Minibinder design against an SMI1/KNR4 family protein

The target is an SMI1/KNR4 family protein from Pseudoteredinibacter.

Target sequence: MALNEDFEEVLEALQEIAERVPVPLDLPEHDDLVDIEEAILLPIPPIYRDFLLHASDLIIGSLEPATAADPSSHSYLADMAPEAWQRGLSRELLPICPCPEGYYAVNQDDEIVLWHFDGNTEEAAESIWHWARDIWANS

Starting binder sequence: NSSKERKKIRKARRKIIKLKIAYLIYEKNGGSNKSKRYFRRRLKSVIKFLARLLAIRRRRRRR

Folding the sequences together gives this model.
């Protein structure tokens, strides 16, 4: 399904600020996302799937969100999610990005929360695309 | 399964080489400390992934 117009604008802005590196990251294919869903036994929410399909090859700032194309990556979602859950993140949440104090994660309403390792959870963004625009882009 | 494993091992070895070469070029050209740390993390992850694949293969061959 095509990315909606508001999120396309965010994606273009992210692409303009993204760092160019000698060995770029790859975007996943749909089959890569299926492999991840099978590994974690959970569907990836459609809006997060769209983020992975279009923006997960970008390197921006200090935050390193999940990627989906390369199982050898330190940011591979199928490794990140079990790790986050083992550390105490609720199984109702799917992590999108580690940070020093915990994990940013998407809930069942497509909102982004910041879960702290100390157990506290706070609202972070209305969606992963708002998170990318307001937090990731300024990291 | 054995064919898929060999393919993954080959891809990981090639990526390690590419990352090492890229890092050396990047270091020669004065790359930032942030970028160097990022590359080291990527390289470490691929090396760990390869080691995991080789350990799995070794266990199967001992059987």
């Amino acid at each position: 399904m095509a990315l909606n117009e508001d999120f396309e604008e965010v994606l273009e802005a992210l692409q303009e600020i993204a760092e160019r590196v000698p060995v770029p990251l790859d975007l996943p294919e749909h089959d890569d996302l299926v492999d991840i869903e099978e590994a974690i036994l959970l569907p990836i929410p459609p809006i997060y799937r769209d983020f992975l399909l279009h923006a997960s090859d970008l390197i921006i700032g200090s935050l390193e969100p999940a990627t989906a194309a390369d199982p050898s990556s330190h940011s591979y979602l199928a490794d990140m999610a079990p790790e986050a859950w083992q550390r105490g993140l609720s199984r109702e949440l799917l992590p999108i990005c580690p940070c020093p104090e915990g994990y940013y994660a998407v809930n069942q309403d497509d909102e982004i929360v910041l879960w702290h390792f100390d157990g506290n959870t706070e609202e972070a963004a209305e969606s992963i695309w708002h998170w990318a625009r307001d937090i990731w882009a300024n990291s | 399964n054995s064919s898929k494993e060999r393919k993954k091992i080959r891809k990981a070895r090639r990526k390690i080489i590419k990352l090492k070469i890229a890092y050396l070029i990047y270091e020669k050209n004065g790359g930032s400390n942030k970028s160097k740390r990022y590359f080291r993390r990527r390289l470490k992850s691929v090396i760990k992934f390869l080691a995991r694949l080789l350990a799995i293969r070794r266990r199967r061959r001992r059987r």

All structures and binding outcomes here are model predictions, and experiments could show something different.

The first variant, Y26H with F49G, is predicted to perform far below the starting binder, which remains the working design. Binder Y26, in helix 1, rests on target P22, and binder F49, in helix 2, lies against target P71 and S72. The model cannot place the variant confidently. Glycine removes a ring and tends to loosen a helix, but either change could be responsible.

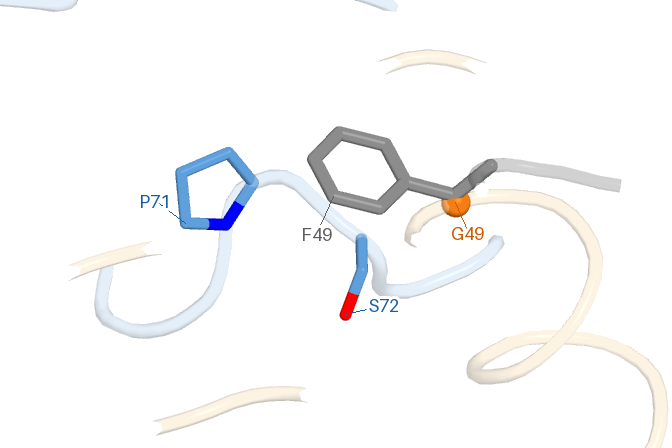
F49G beside target P71 and S72, with the old side chain in gray, the new one in orange and target residues in blue. Each close-up shows one of several predicted models, with close polar atoms joined by dashes; the text follows the consensus of the predictions, so the two can differ.

Given A22M and F49Q, the binder is expected to bind much worse, and no reliable pose emerges. Methionine may crowd the spot where binder A22 meets target P22, while glutamine offers target P71 a flexible polar group in place of a flat ring.

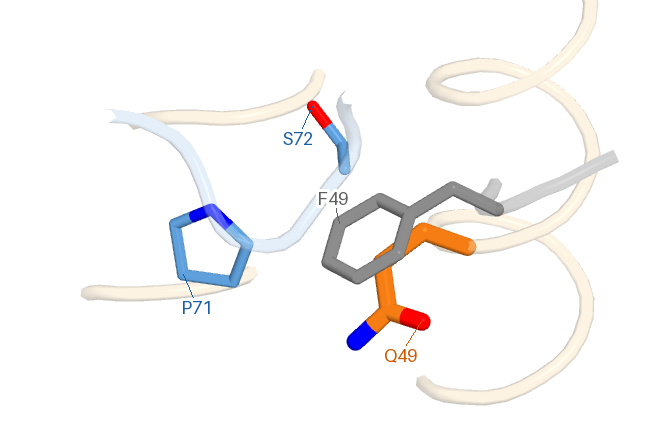
F49Q with target P71 and S72.

In simulations, the R42Q and F49N variant is predicted to bind far less favorably than the working design. Binder R42, in helix 2, packs against target V23 and hydrogen bonds to its backbone. Glutamine has less reach, and asparagine again removes the ring at 49. With no dependable pose, their effects cannot be separated.

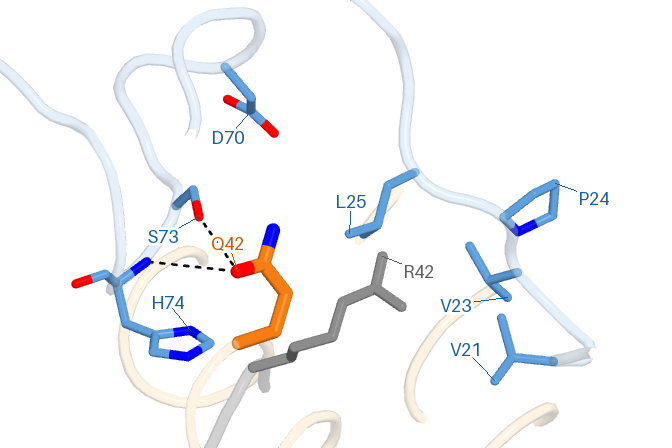
R42Q among target V23, L25, D70 and H74.

Next the binder receives F39Y and S45R, and the predicted outcome is a steep decline. In helix 2, binder F39 touches target P22, and binder S45 hydrogen bonds to the backbone of target S72 and H74. The variant's placement is uncertain, but a serine so close to the target backbone plausibly leaves little room for arginine.

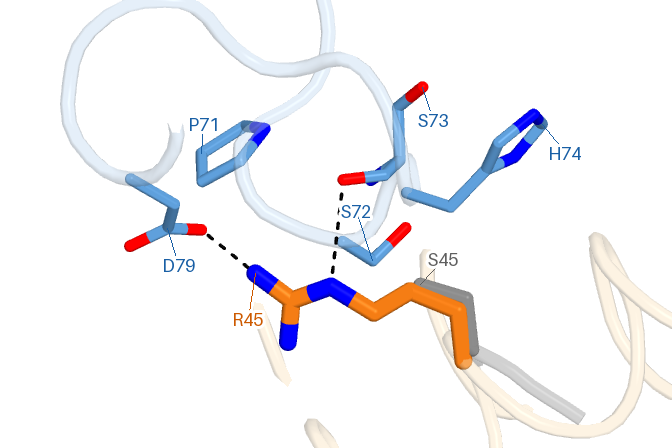
S45R near target S72, S73 and H74.

F39L with S45G is predicted to preserve affinity, and the working design stays as it is. Binder L39 keeps the contact with target P22, while G45 gives up the hydrogen bonds and only grazes target S72 and H74. Elsewhere, binder K18 reaches target V23, and binder R42 shifts its packing from V23 to L25. The serine's hydrogen bonds seem dispensable here, though these adjustments may offset their loss.

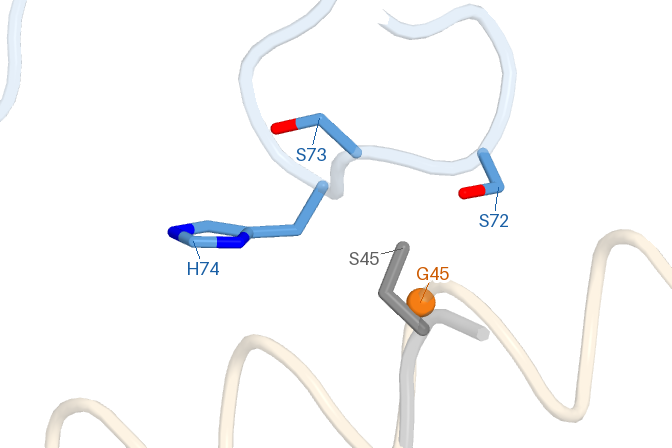
S45G with target S72, S73 and H74.

Benchmarked against the working design, K15P ranks far lower for predicted binding and yields no trustworthy pose. Binder K15 forms a salt bridge with target D70. Proline removes the charge and cannot donate the backbone hydrogen bond that helix 1 needs, so the damage may be to both contact and fold.

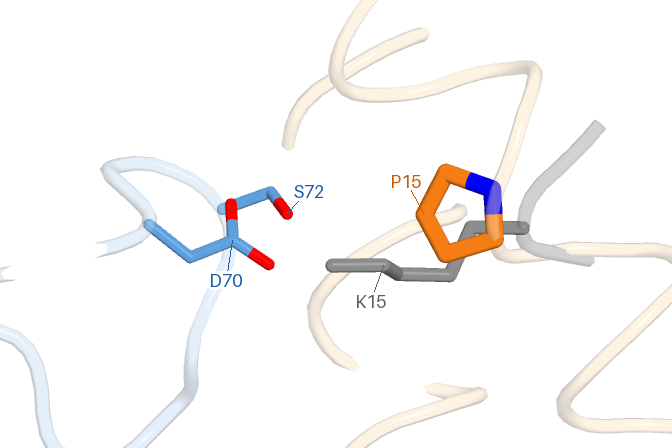
K15P near target D70 and S72.

Assessed alone, R41Q is predicted to underperform the working design. Binder R41, in helix 2, forms a salt bridge with target E64 and leans on target H74. Glutamine keeps the H74 contact but loses the bridge, which suggests that the charge pairing contributes to binding.

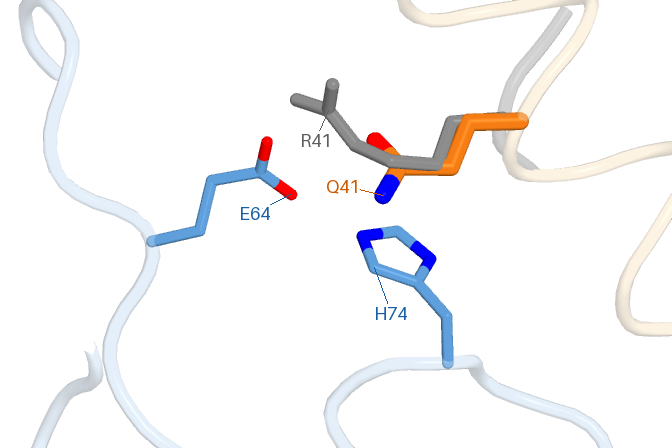
R41Q with target E64 and H74.

With Y38W and S45R, the binder is expected to bind much worse, and the model finds no convincing complex. Binder Y38, in helix 2, packs against target I59 and E64, where tryptophan may be too broad. Both variants carrying S45R fall sharply, which casts suspicion on the arginine without isolating it.

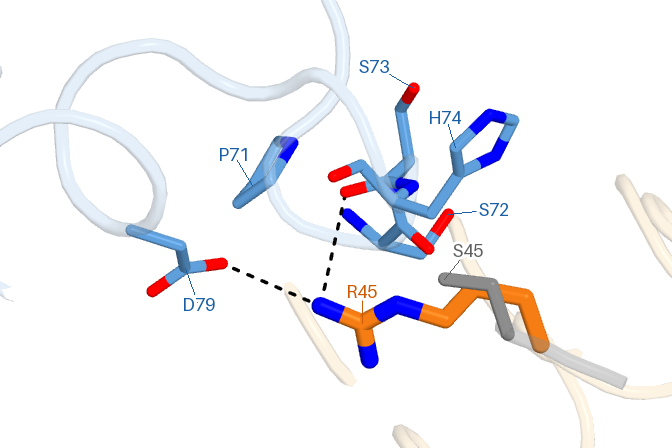
S45R beside target P71, S72, S73 and H74.

In simulations, R42K is computed to bind far less favorably, with no settled pose. Lysine keeps the positive charge, so charge alone is not enough at binder position 42. It lacks the flat end group that arginine presents to the loop around target V23, and that broad surface may be what matters.

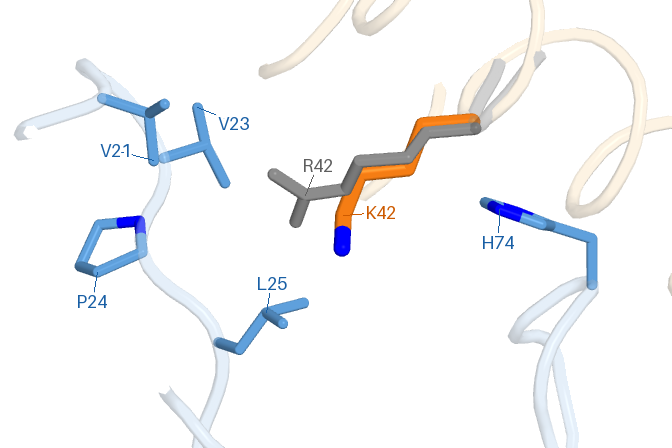
R42K with target V23, P24, L25 and H74.

The next changes are S35A and R41N, and predicted binding declines. In binder helix 2, A35 loses the serine's hydrogen bond to target E19. Binder N41 still touches target H74 but makes no salt bridge to E64. The result resembles R41Q, so the missing bridge could explain it without any cost from S35A.

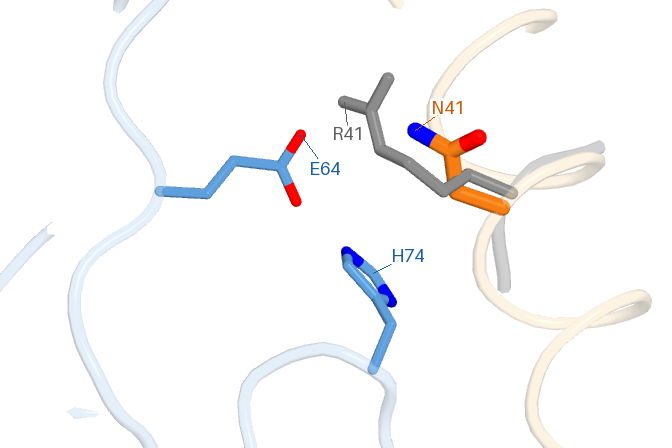
R41N with target E64 and H74.

Y26E with F49Y is predicted to enhance affinity, and this variant becomes the working design. Binder E26 has no consistent target contact, so the old ring's packing on target P22 is evidently expendable. Binder Y49 covers target P71 and S72 as phenylalanine did. The contacts do not explain the gain, and neither change can be credited alone.

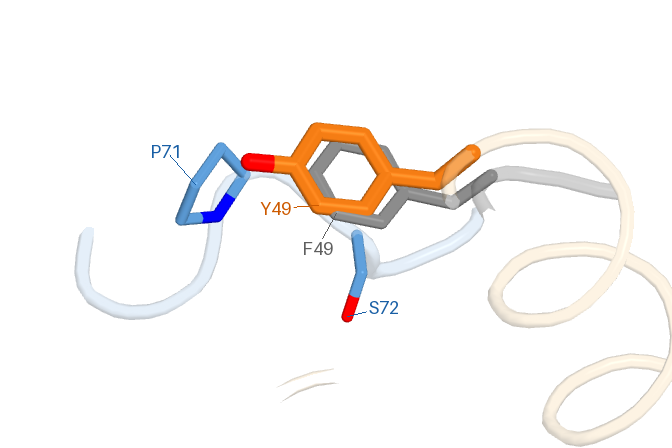
F49Y against target P71 and S72.

Against this new working design, L19A ranks far lower for predicted binding and cannot be placed with confidence. Binder L19, in helix 1, packs against target V23, and alanine removes most of its hydrophobic surface. The leucine may also help hold the binder's own shape, so the lost contact need not be the whole cause.

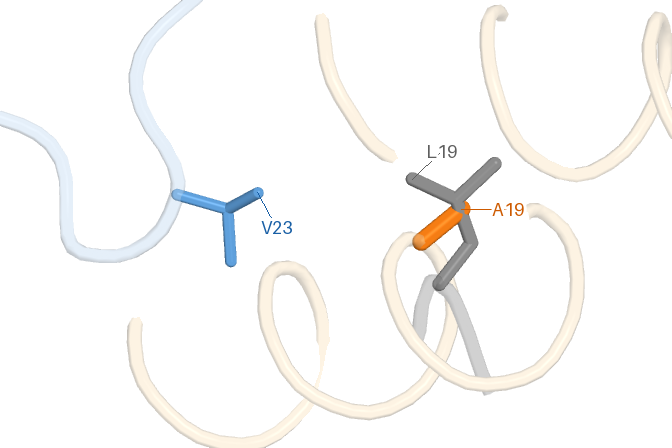
L19A beside target V23.

When assessed, R42Y is predicted to outperform the working design by a wide margin, and it is carried forward. The arginine packs on target V23 and H74 and hydrogen bonds to the V23 backbone. Tyrosine instead packs against target L25, D70 and S73 and hydrogen bonds to D70. A rigid ring with a polar tip appears to suit this mixed surface better than arginine, lysine or glutamine.

The surrounding contacts shift too. Binder A22 gains target V23, binder E26 reaches target P22, and binder S32 hydrogen bonds to target E19. Meanwhile binder L19 leaves target V23, binder F39 leaves target P22, and binder K34 loses its hydrogen bond to the target G61 backbone.

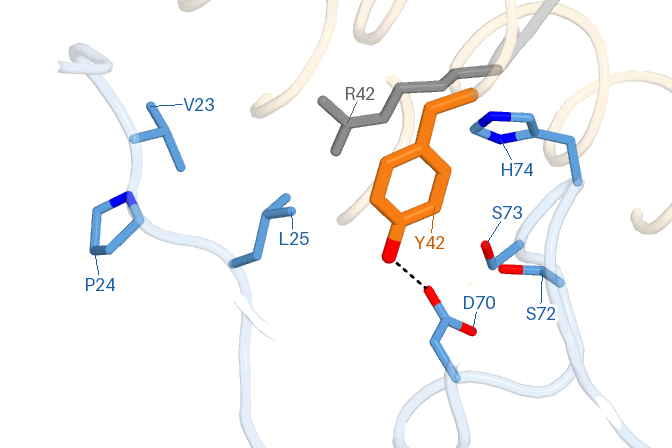
R42Y among target V23, L25, D70, S73 and H74.

If the binder is given R41W and Y49F, it is expected to bind much worse. Binder W41 retains the contact with target H74 but loses the salt bridge to E64, while F49 touches the same target residues as tyrosine. The lost bridge fits the earlier declines at 41, although tryptophan's bulk or the missing hydroxyl at 49 may add to the drop.

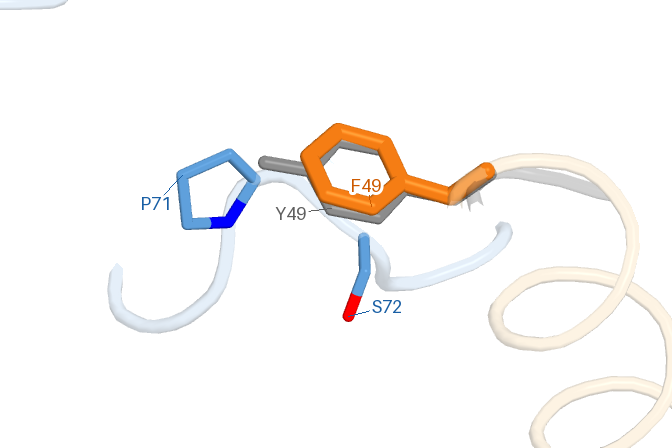
Y49F with target P71 and S72.

In simulations, S35V with R58A is predicted to bind more favorably, and both changes join the working design. By this stage binder S35 only brushes target E19 and V21, whereas valine packs against E19. Binder position 58, late in helix 2, makes no lasting target contact before or after. Binder A22 and F39 regain target P22 and binder K18 gains target V23, while the binder S32 hydrogen bond disappears. Closer packing is a plausible reason for the gain, though R58A could contribute indirectly.

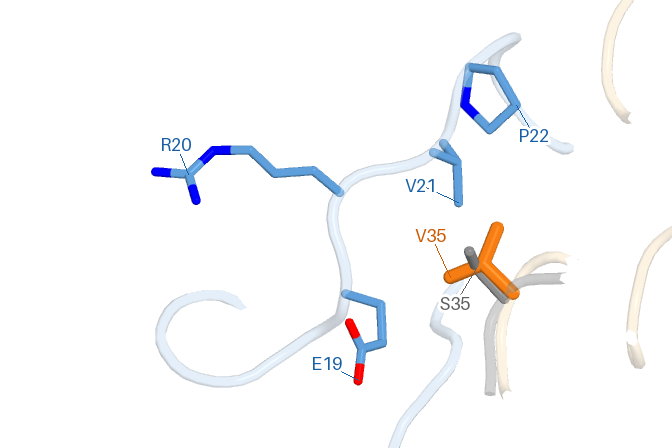
S35V with target E19, R20, V21 and P22.

Two changes follow in helix 2, K34S and R37K, and predicted binding is about the same. Binder S34 replaces the lysine's packing on target G61 with a hydrogen bond to its backbone. Binder K37 loses the arginine's salt bridge to target E64 and makes only glancing contact. The effects may cancel or both be small, and neither change is kept.

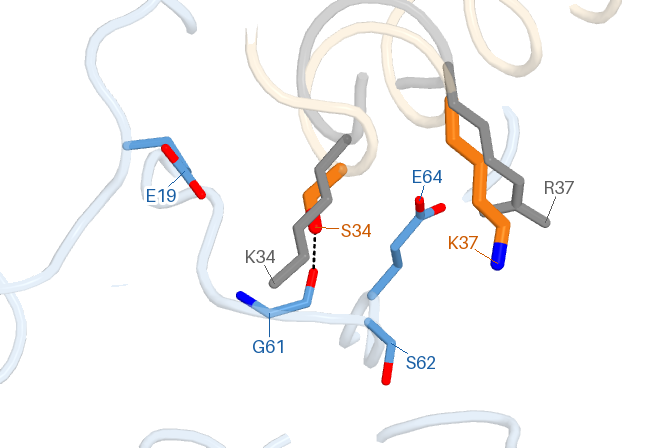
K34S and R37K with target E19, G61, S62 and E64.

K34V with R41K is predicted to preserve affinity, leaving the working design unchanged. Binder V34 packs against target E19 and G61. Binder K41 keeps the salt bridge to target E64 and the contact with H74, although binder R37 loses its own bridge. Lysine is the only replacement tried at 41 that retains the charge, and the only one seen without a decline.

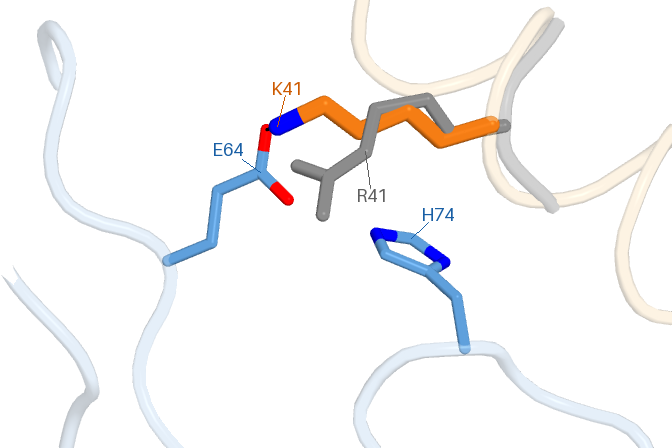
R41K with target E64 and H74.

Benchmarked against the working design, K34Q with F39Y ranks about equally for predicted binding and is not adopted. Binder Q34 rests on target G61 as lysine does. Binder Y39 keeps the packing on target V21, P22 and L25, and trades packing on V23 for a hydrogen bond to its backbone. This tolerance points further toward S45R as the problem in the earlier F39Y variant, though the binder has changed since then.

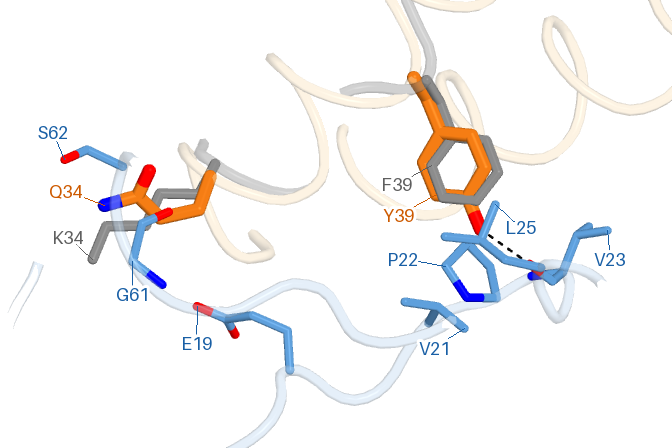
F39Y and K34Q with target V21, P22, V23, L25 and G61.

Assessed together, A22L and Y42V are predicted to underperform the working design badly, with no reliable pose. Binder A22 sits against target P22 and V23, where leucine may not fit. Valine at binder position 42 cannot hydrogen bond to target D70 and is probably too short to span target L25, S73 and H74. Either change could account for the fall.

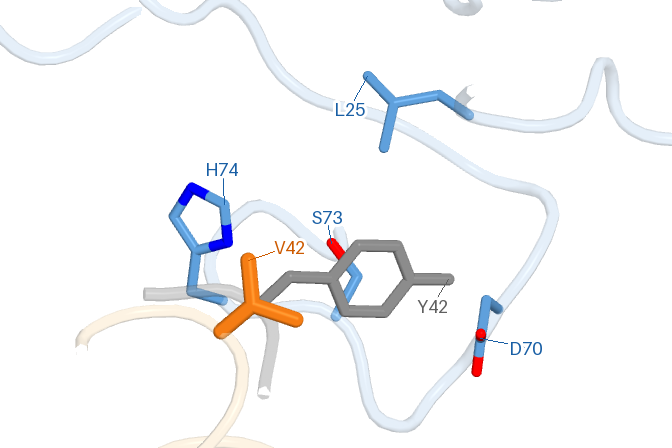
Y42V with target L25, D70, S73 and H74.

The best design overall carries Y26E, S35V, R42Y, F49Y and R58A. It is predicted to bind far better than the starting binder, and its modelled interface is confident.

Final binder sequence: NSSKERKKIRKARRKIIKLKIAYLIEEKNGGSNKVKRYFRRYLKSVIKYLARLLAIRARRRRR

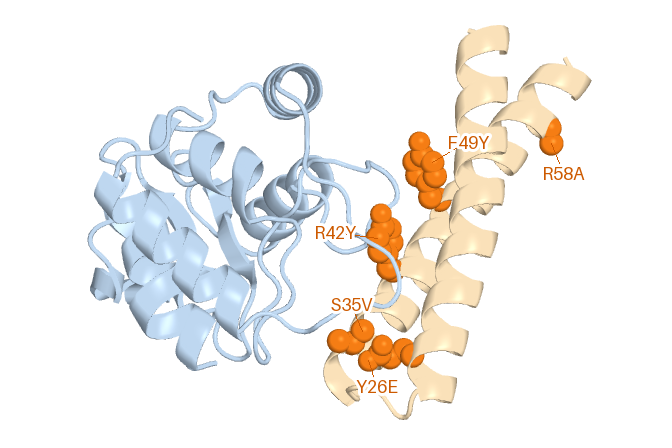
The final complex, with the target in pale blue, the binder in pale orange and side chains that differ from the start as orange spheres.

The predictions favor a binder that lays helix 2 across the target's loops, with helix 1 helping to cover target P22 and V23. The clearest preference is tyrosine at binder position 42, packed among target L25, S73 and H74 and hydrogen bonded to D70. Around it, the favored design has binder Y38 on target L25, I59, E64 and H74, a ring at 39 on target V21, P22, V23 and L25, and a ring at 49 on target P71 and S72. Leucine also serves at 39 in an early variant, and valine at 35 accompanies a gain.

The acidic parts of the site favor positive partners. Binder position 41 needs arginine or lysine for target E64, and binder K15 pairs with target D26 and D70 in the final model. Binder position 34 accepts varied side chains, and 26 does not need a ring.

The predictions argue against proline at binder position 15, alanine at 19, a neutral residue at 41 and lysine at 42. On evidence from paired changes only, they also favor keeping binder positions 22 and 45 small, and avoiding tryptophan at 38, glutamine or valine at 42, and loss of the ring at 49.